The target is an XRE family transcriptional regulator from Streptosporangiales. Its site spans helices and neighbouring loops, mixing aromatic and aliphatic side chains with polar groups and lysines. A 72-residue minibinder meets it with a sheet of strands.

Target sequence: MSATPSDPGPLARRLEHLFQTVHPKGGKPYTNVEVAEAINAAAGEKVISQAYVWQLRKGIKDNPTKRHLAALAAFFGVSVLYFFDDEDADNPTAPATKLDLALKDDAVKDVALRAAGLSDETLKTIQDMIDRARTLEGLPAVEQ

Starting binder: SKEIEVFIYENIIVYIITRGGIEISISIEYDEDTDSYFIDIDIEYGDDYIIYELRVKTLEEALKIAEEIINQ

Predicted structure:
Amino acid sequence: MSATPSDPGPLARRLEHLFQTVHPKGGKPYTNVEVAEAINAAAGEKVISQAYVWQLRKGIKDNPTKRHLAALAAFFGVSVLYFFDDEDADNPTAPATKLDLALKDDAVKDVALRAAGLSDETLKTIQDMIDRARTLEGLPAVEQ
Amino acid sequence: SKEIEVFIYENIIVYIITRGGIEISISIEYDEDTDSYFIDIDIEYGDDYIIYELRVKTLEEALKIAEEIINQ
Repeated sequence: MSATPSDPGPLARRLEHLFQTVHPKGGKPYTNVEVAEAINAAAGEKVISQAYVWQLRKGIKDNPTKRHLAALAAFFGVSVLYFFDDEDADNPTAPATKLDLALKDDAVKDVALRAAGLSDETLKTIQDMIDRARTLEGLPAVEQ
Repeated sequence: SKEIEVFIYENIIVYIITRGGIEISISIEYDEDTDSYFIDIDIEYGDDYIIYELRVKTLEEALKIAEEIINQ
């Protein structure tokens, strides 16, 4: 069994999950700047940069130091072990197994990669085009 | 030997330079609020981690700094 290399990796996905689920009550998700500044203020020195946080979330960096992981875990209020548990996707918001199967197709993976970083408006337009193409080919709707 | 990876996204360029156990990442991000470029240089060596941050007015200046670091 082989893993698909198209996703940003388990560290990036686990970190992204924290950004999407842990934020001020009634507020927006934390920015990379906010996280880096809070970590550095708590440490009394520069432990991590906003650019490094961004690189971790994109999967560009996938082997941060223990100090980086400890600082991120402390900020988000989770155990450092959260980042080390990369096998079991008991998390109900991590449908990685089914998504991994869909992304085994290199052409599908390439479309997904090309869509990365596009605006919500542009992504919606692309989704509409894909839905229309699926209808023309007689494929079932992708929903819910 | 020296290896260089380049990542280009909508508003950011990242260079990853690896040599001799040292990893240097140079991030150049356009800041539309100030119409300037934010440069972050992270240097990793073992457990050591050093951050340099600066801002320049033009992309040409930012790329020149990256080139100087890449060639050192």

All structures and effects on binding here are computed predictions, and none comes from a laboratory test. Each candidate makes swaps in the running best, initially the starting binder, and is compared with it. Swaps carry forward only where stated.

## Candidate 1

What is the predicted impact of Y49->Q and I51->Y on binding strength?

Result: Predicted strength decreases. Binder Y49 lies against target V47, I48, Y52 and H68 and hydrogen bonds to S49, while binder I51 covers target K46, I48 and S49. The candidate cannot be placed reliably, and neither swap can be blamed alone.

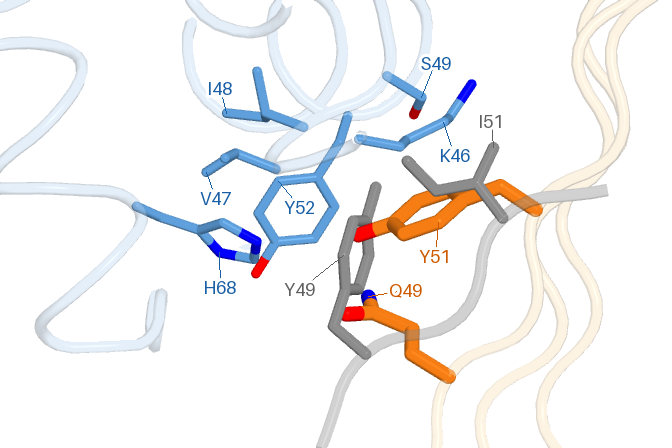
Y49->Q and I51->Y near target K46, I48, S49, Y52 and H68, with old side chains gray, new ones orange and target residues blue. Throughout, dashed lines are the polar contacts of just the one model drawn; some don't hold up in repeat predictions, and the text doesn't count them.

## Candidate 2

Would E10->Y with E44->A tighten or loosen the grip on the target?

Result: Loosen it, the prediction says. Binder E10 sits in a loop without a lasting contact, but E44, on strand 4, hydrogen bonds to target Y52 and forms a salt bridge with K61. Alanine can do neither, though the paired swaps and an uncertain pose leave the cause open.

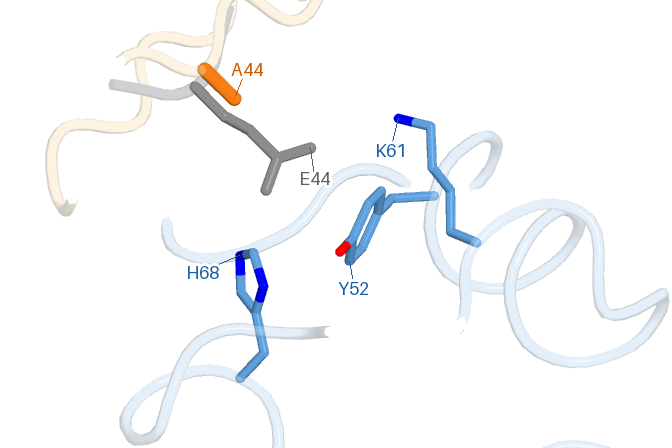
E44->A beside target Y52, K61 and H68.

## Candidate 3

Would Y9->D with I12->R compromise the binder's hold?

Result: Unlikely; the modelled hold tightens, and both swaps enter the running best. These positions, on strands 1 and 2, still rest against target W54. Binder R12 and D40 gain hydrogen bonds to target Q50, while binder S27 and D40 lose theirs to target Q55 and S49, respectively. Arginine may suit the spot by combining a long stem with a polar tip, but its effect is not isolated.

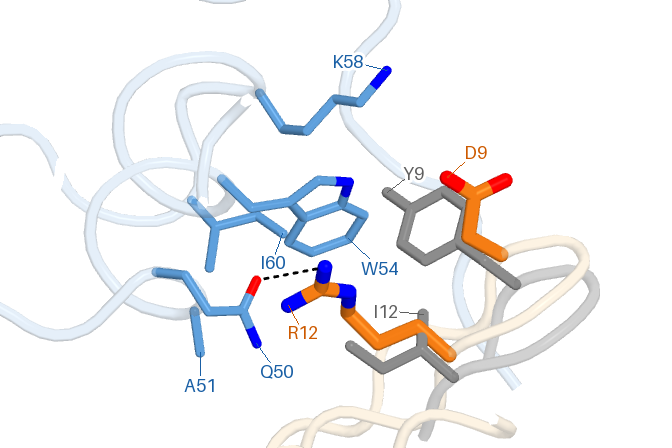
Y9->D and I12->R beside target Q50, A51, W54, K58 and I60.

## Candidate 4

Would ordering I16->Q give me a better binder than I have now?

Result: No, a roughly equivalent one is predicted. On strand 2, I16 leans on target I60, whereas glutamine only grazes Q55, I60 and K61. Binder E53 gains packing against target K46. The hydrophobic contact at position 16 seems dispensable.

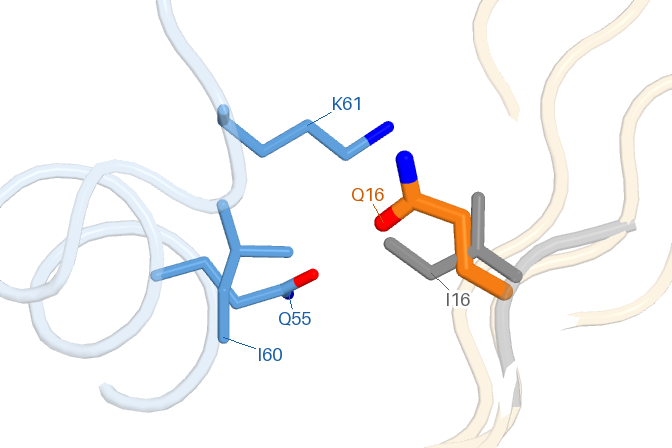
I16->Q near target Q55, I60 and K61.

## Candidate 5

How does Y49->N affect binding strength?

Result: Computed strength decreases. The strand 5 tyrosine spans target V47, I48, Y52 and H68 and bonds to the S49 backbone. Asparagine merely brushes target V47, R67 and H68, probably being too small to fill the space. Binder D42 also loses its bond to target S49.

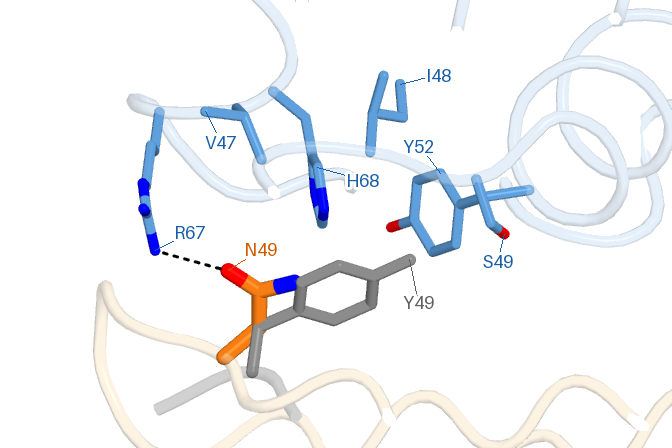
Y49->N among target V47, I48, S49, Y52, R67 and H68.

## Candidate 6

Would D40->S tighten or loosen the grip?

Result: Neither, going by the prediction. On strand 4, D40 hydrogen bonds to target Q50 and sits against A51. Serine bonds to target S49 instead, so one polar contact may stand in for another.

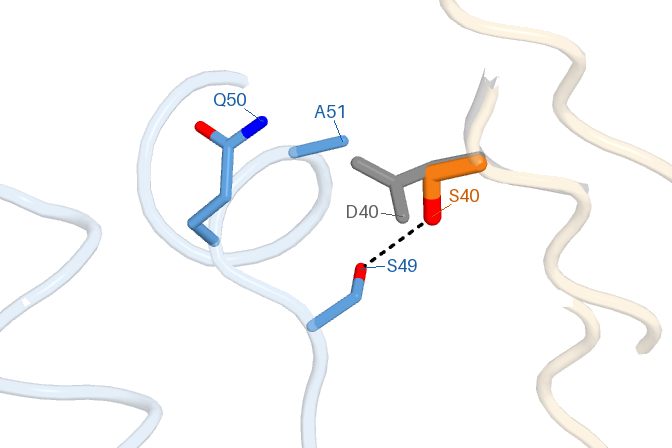
D40->S beside target S49, Q50 and A51.

## Candidate 7

Is V6->I likely to compromise the hold?

Result: Unlikely; the modelled hold stays about the same. On strand 1, V6 makes a backbone-to-backbone hydrogen bond with target S2, which isoleucine only skims. This link to the target's tail appears to matter little.

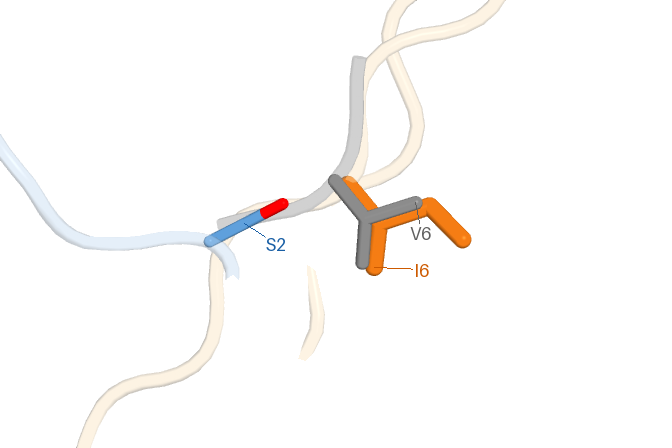
V6->I next to target S2.

## Candidate 8

Would ordering V14->Y give me a better binder?

Result: No, a far worse one is predicted. V14, on strand 2, nestles against target W54. With tyrosine, no dependable pose emerges, perhaps because the large ring cannot fit between the sheet and the target.

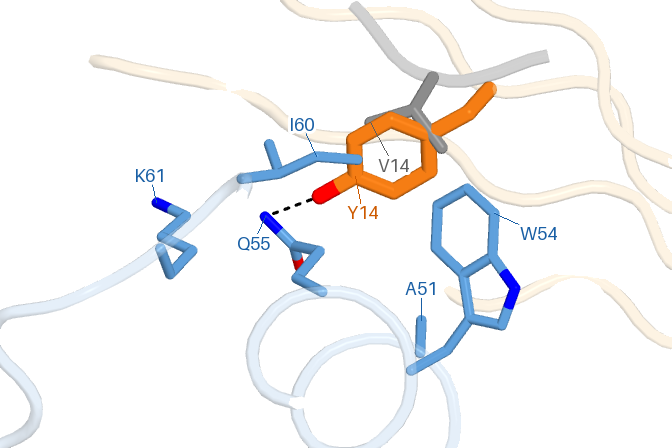
V14->Y near target A51, W54, Q55, I60 and K61.

## Candidate 9

What does R12->F do to binding strength?

Result: Predicted strength decreases. Binder R12 lies along target W54 and hydrogen bonds to Q50. Phenylalanine cannot supply that bond, a plausible reason for the loss, although the candidate's placement is too uncertain to confirm it.

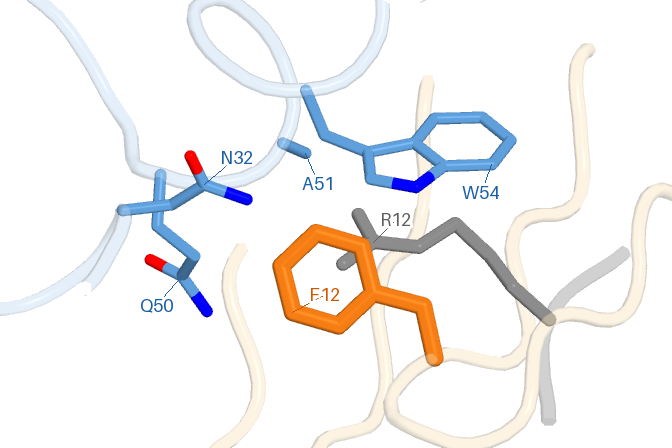
R12->F near target N32, Q50, A51 and W54.

## Candidate 10

Would F7->W with E29->N tighten or loosen the grip?

Result: Neither is expected. On strand 1, the larger ring keeps target I60 and trades S2 for A3. On strand 3, asparagine preserves the hydrogen bond to target Q50. Binder D9 gains a bond to target W54, with no evident net benefit.

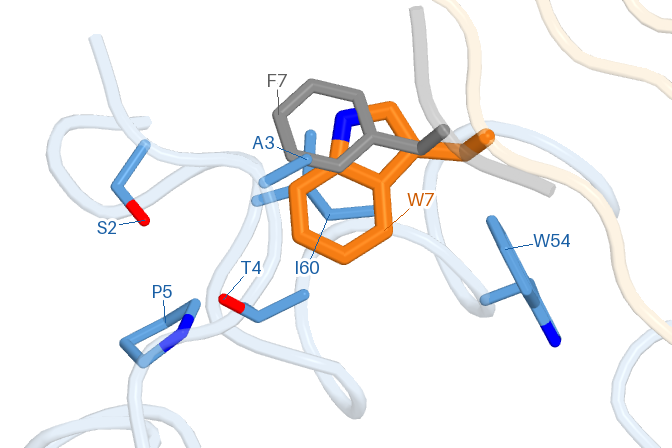
F7->W beside target S2, A3, T4, W54 and I60.

## Candidate 11

Would F38->L with E44->R compromise the hold?

Result: Unlikely; the computed hold is about the same. On strand 4, either residue at position 38 scarcely reaches target Q50. Arginine gives up glutamate's contacts with target Y52 and K61 but bonds to the N63 backbone. Binder Y49 loses some contacts, while I16 and E23 settle against target K61. These gains and losses may cancel.

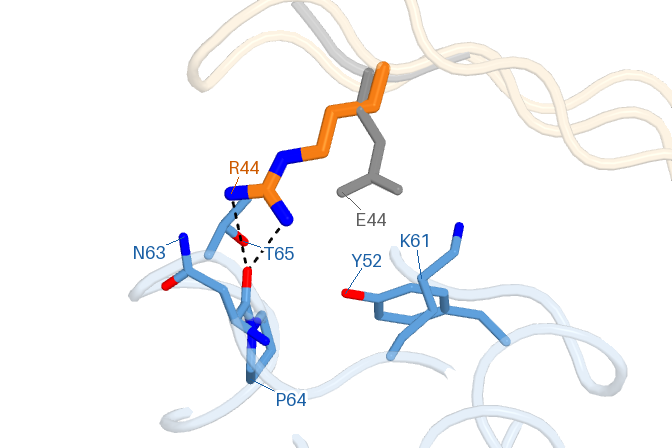
E44->R near target Y52, K61 and N63.

## Candidate 12

Would ordering E29->Q give me a better binder?

Result: Yes, a better one is predicted, and Q29 joins the running best. Both side chains hydrogen bond to target Q50, so the contacts do not explain the gain. Removing a charge from an acidic binder while keeping the side chain's reach may help.

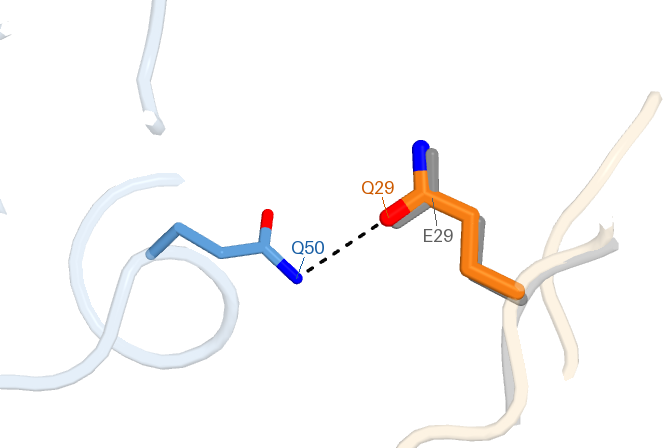
E29->Q next to target Q50.

## Candidate 13

What impact do F7->H and Q29->N have on binding strength?

Result: Modelled strength decreases. Binder F7 touches target S2, A3 and I60, of which histidine retains only I60. The shorter asparagine loses glutamine's hydrogen bond to target Q50. Either swap, or both, could be responsible.

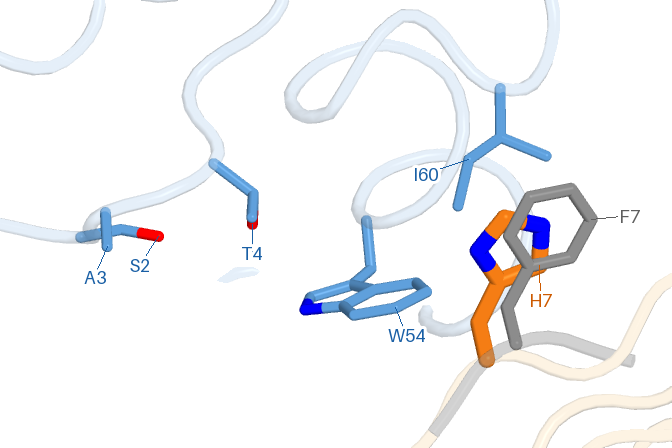
F7->H beside target S2, A3, T4, W54 and I60.

## Candidate 14

Would S25->Q tighten or loosen the grip?

Result: Loosen it greatly, by prediction. On strand 3, S25 hydrogen bonds to target Q55 and K61. Glutamine is also polar, yet it yields no trustworthy pose, suggesting that the space suits a short side chain.

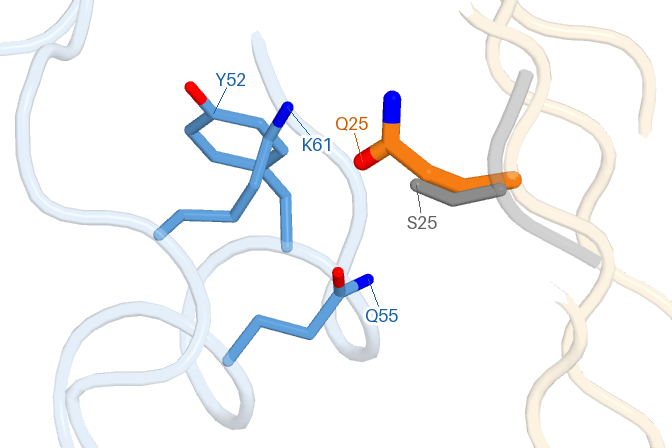
S25->Q near target Y52, Q55 and K61.

## Candidate 15

Would E44->A alone compromise the hold?

Result: Yes, the predicted hold weakens. Alanine abandons target Y52 and K61 and finds no steady partner. Binder S25 also loses its bond to target K61, and binder Y49 loses target I48 and the S49 backbone. Since arginine is tolerated alongside F38->L, a long polar side chain may matter more here than negative charge.

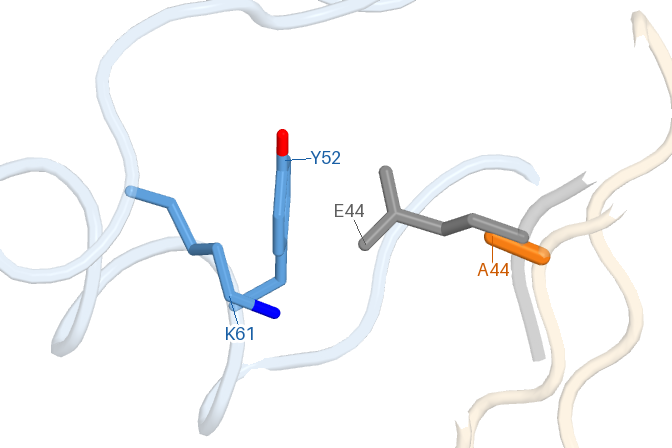
E44->A beside target Y52 and K61.

## Candidate 16

Would ordering I51->Y alone give me a better binder?

Result: Yes, a far better one is predicted, and it becomes the running best. On strand 5, tyrosine keeps isoleucine's packing against target K46, I48 and S49 and adds a hydrogen bond to N40, a likely source of the gain. Elsewhere, binder D9 and E10 gain bonds to target T4 and W54, while binder V14, S25 and E53 lose contacts with target W54, Q55 and K46, respectively. This points to Y49->Q as the trouble in candidate 1, though the backgrounds differ.

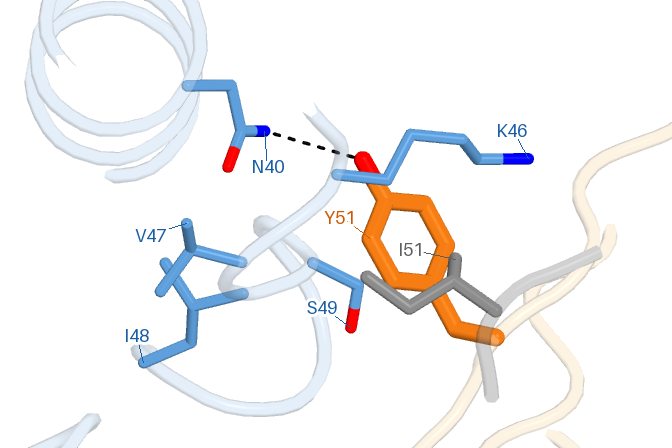
I51->Y among target N40, K46, V47, I48 and S49.

## Candidate 17

How does Y51->W change binding strength?

Result: Computed strength decreases. Tryptophan still covers target K46, I48 and S49, but a backbone hydrogen bond with K46 replaces the bond to N40. Binder Y49 also loses a bond to target S49. Tyrosine's hydroxyl seems more useful here than extra aromatic bulk.

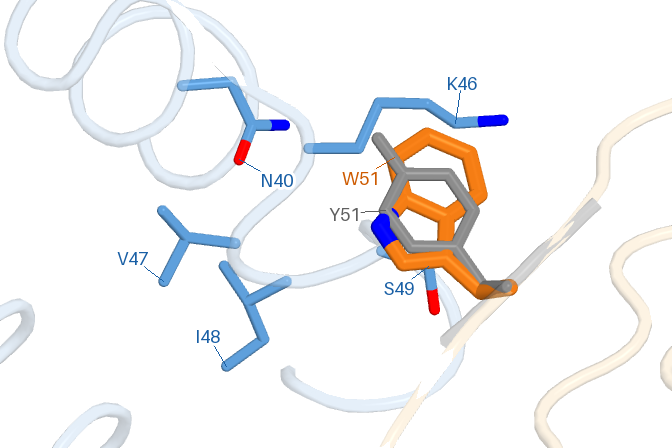
Y51->W among target N40, K46, V47, I48 and S49.

## Candidate 18

Would Y49->I tighten or loosen the grip?

Result: The modelled grip loosens sharply. Tyrosine fits against target V47, I48, Y52 and H68 and bonds to the backbone and side chain of S49, whereas isoleucine just grazes H68. As asparagine also falls short, this spot probably needs a ring's reach and a polar tip together.

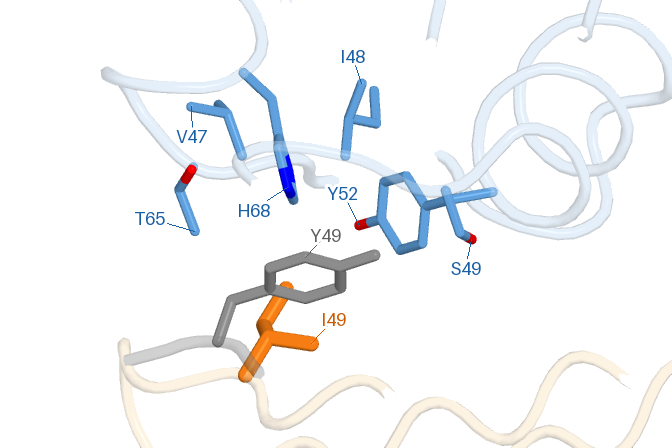
Y49->I among target V47, I48, S49, Y52 and H68.

## The overall best

Candidate 16 is the overall best, carrying Y9->D, I12->R, E29->Q and I51->Y. It is predicted to be far better than the starting binder, and its interface is modelled with confidence.

Final sequence: SKEIEVFIDENRIVYIITRGGIEISISIQYDEDTDSYFIDIDIEYGDDYIYYELRVKTLEEALKIAEEIINQ

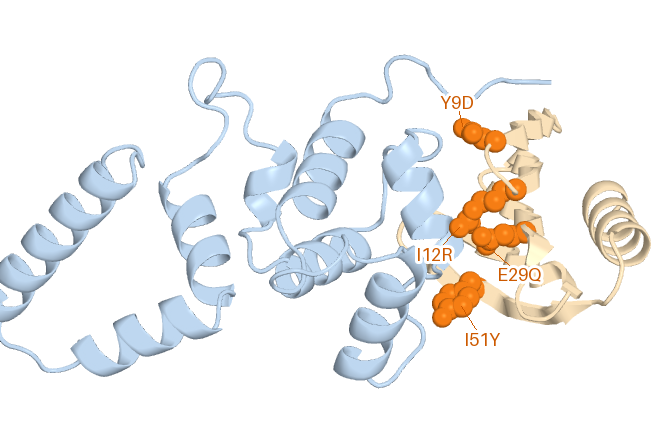
The whole final complex, with the target pale blue, the binder pale orange and side chains that differ from the start as orange spheres.

## What does this target want from a binder?

The predictions favor tyrosines at binder positions 49 and 51, packed around target I48 and hydrogen bonding to target S49 and N40, respectively. They favor arginine at binder position 12, spanning target W54 and Q50, and glutamine at 29, also facing Q50. Near target Y52 and K61, they prefer a small polar residue at binder position 25 and a long polar one at 44. Binder positions 6, 16 and 40 tolerate the swaps tried.

They argue against tyrosine at binder position 14 and glutamine at 25, probably for their bulk, and against phenylalanine at 12, alanine at 44, tryptophan at 51 and smaller replacements for the tyrosine at 49.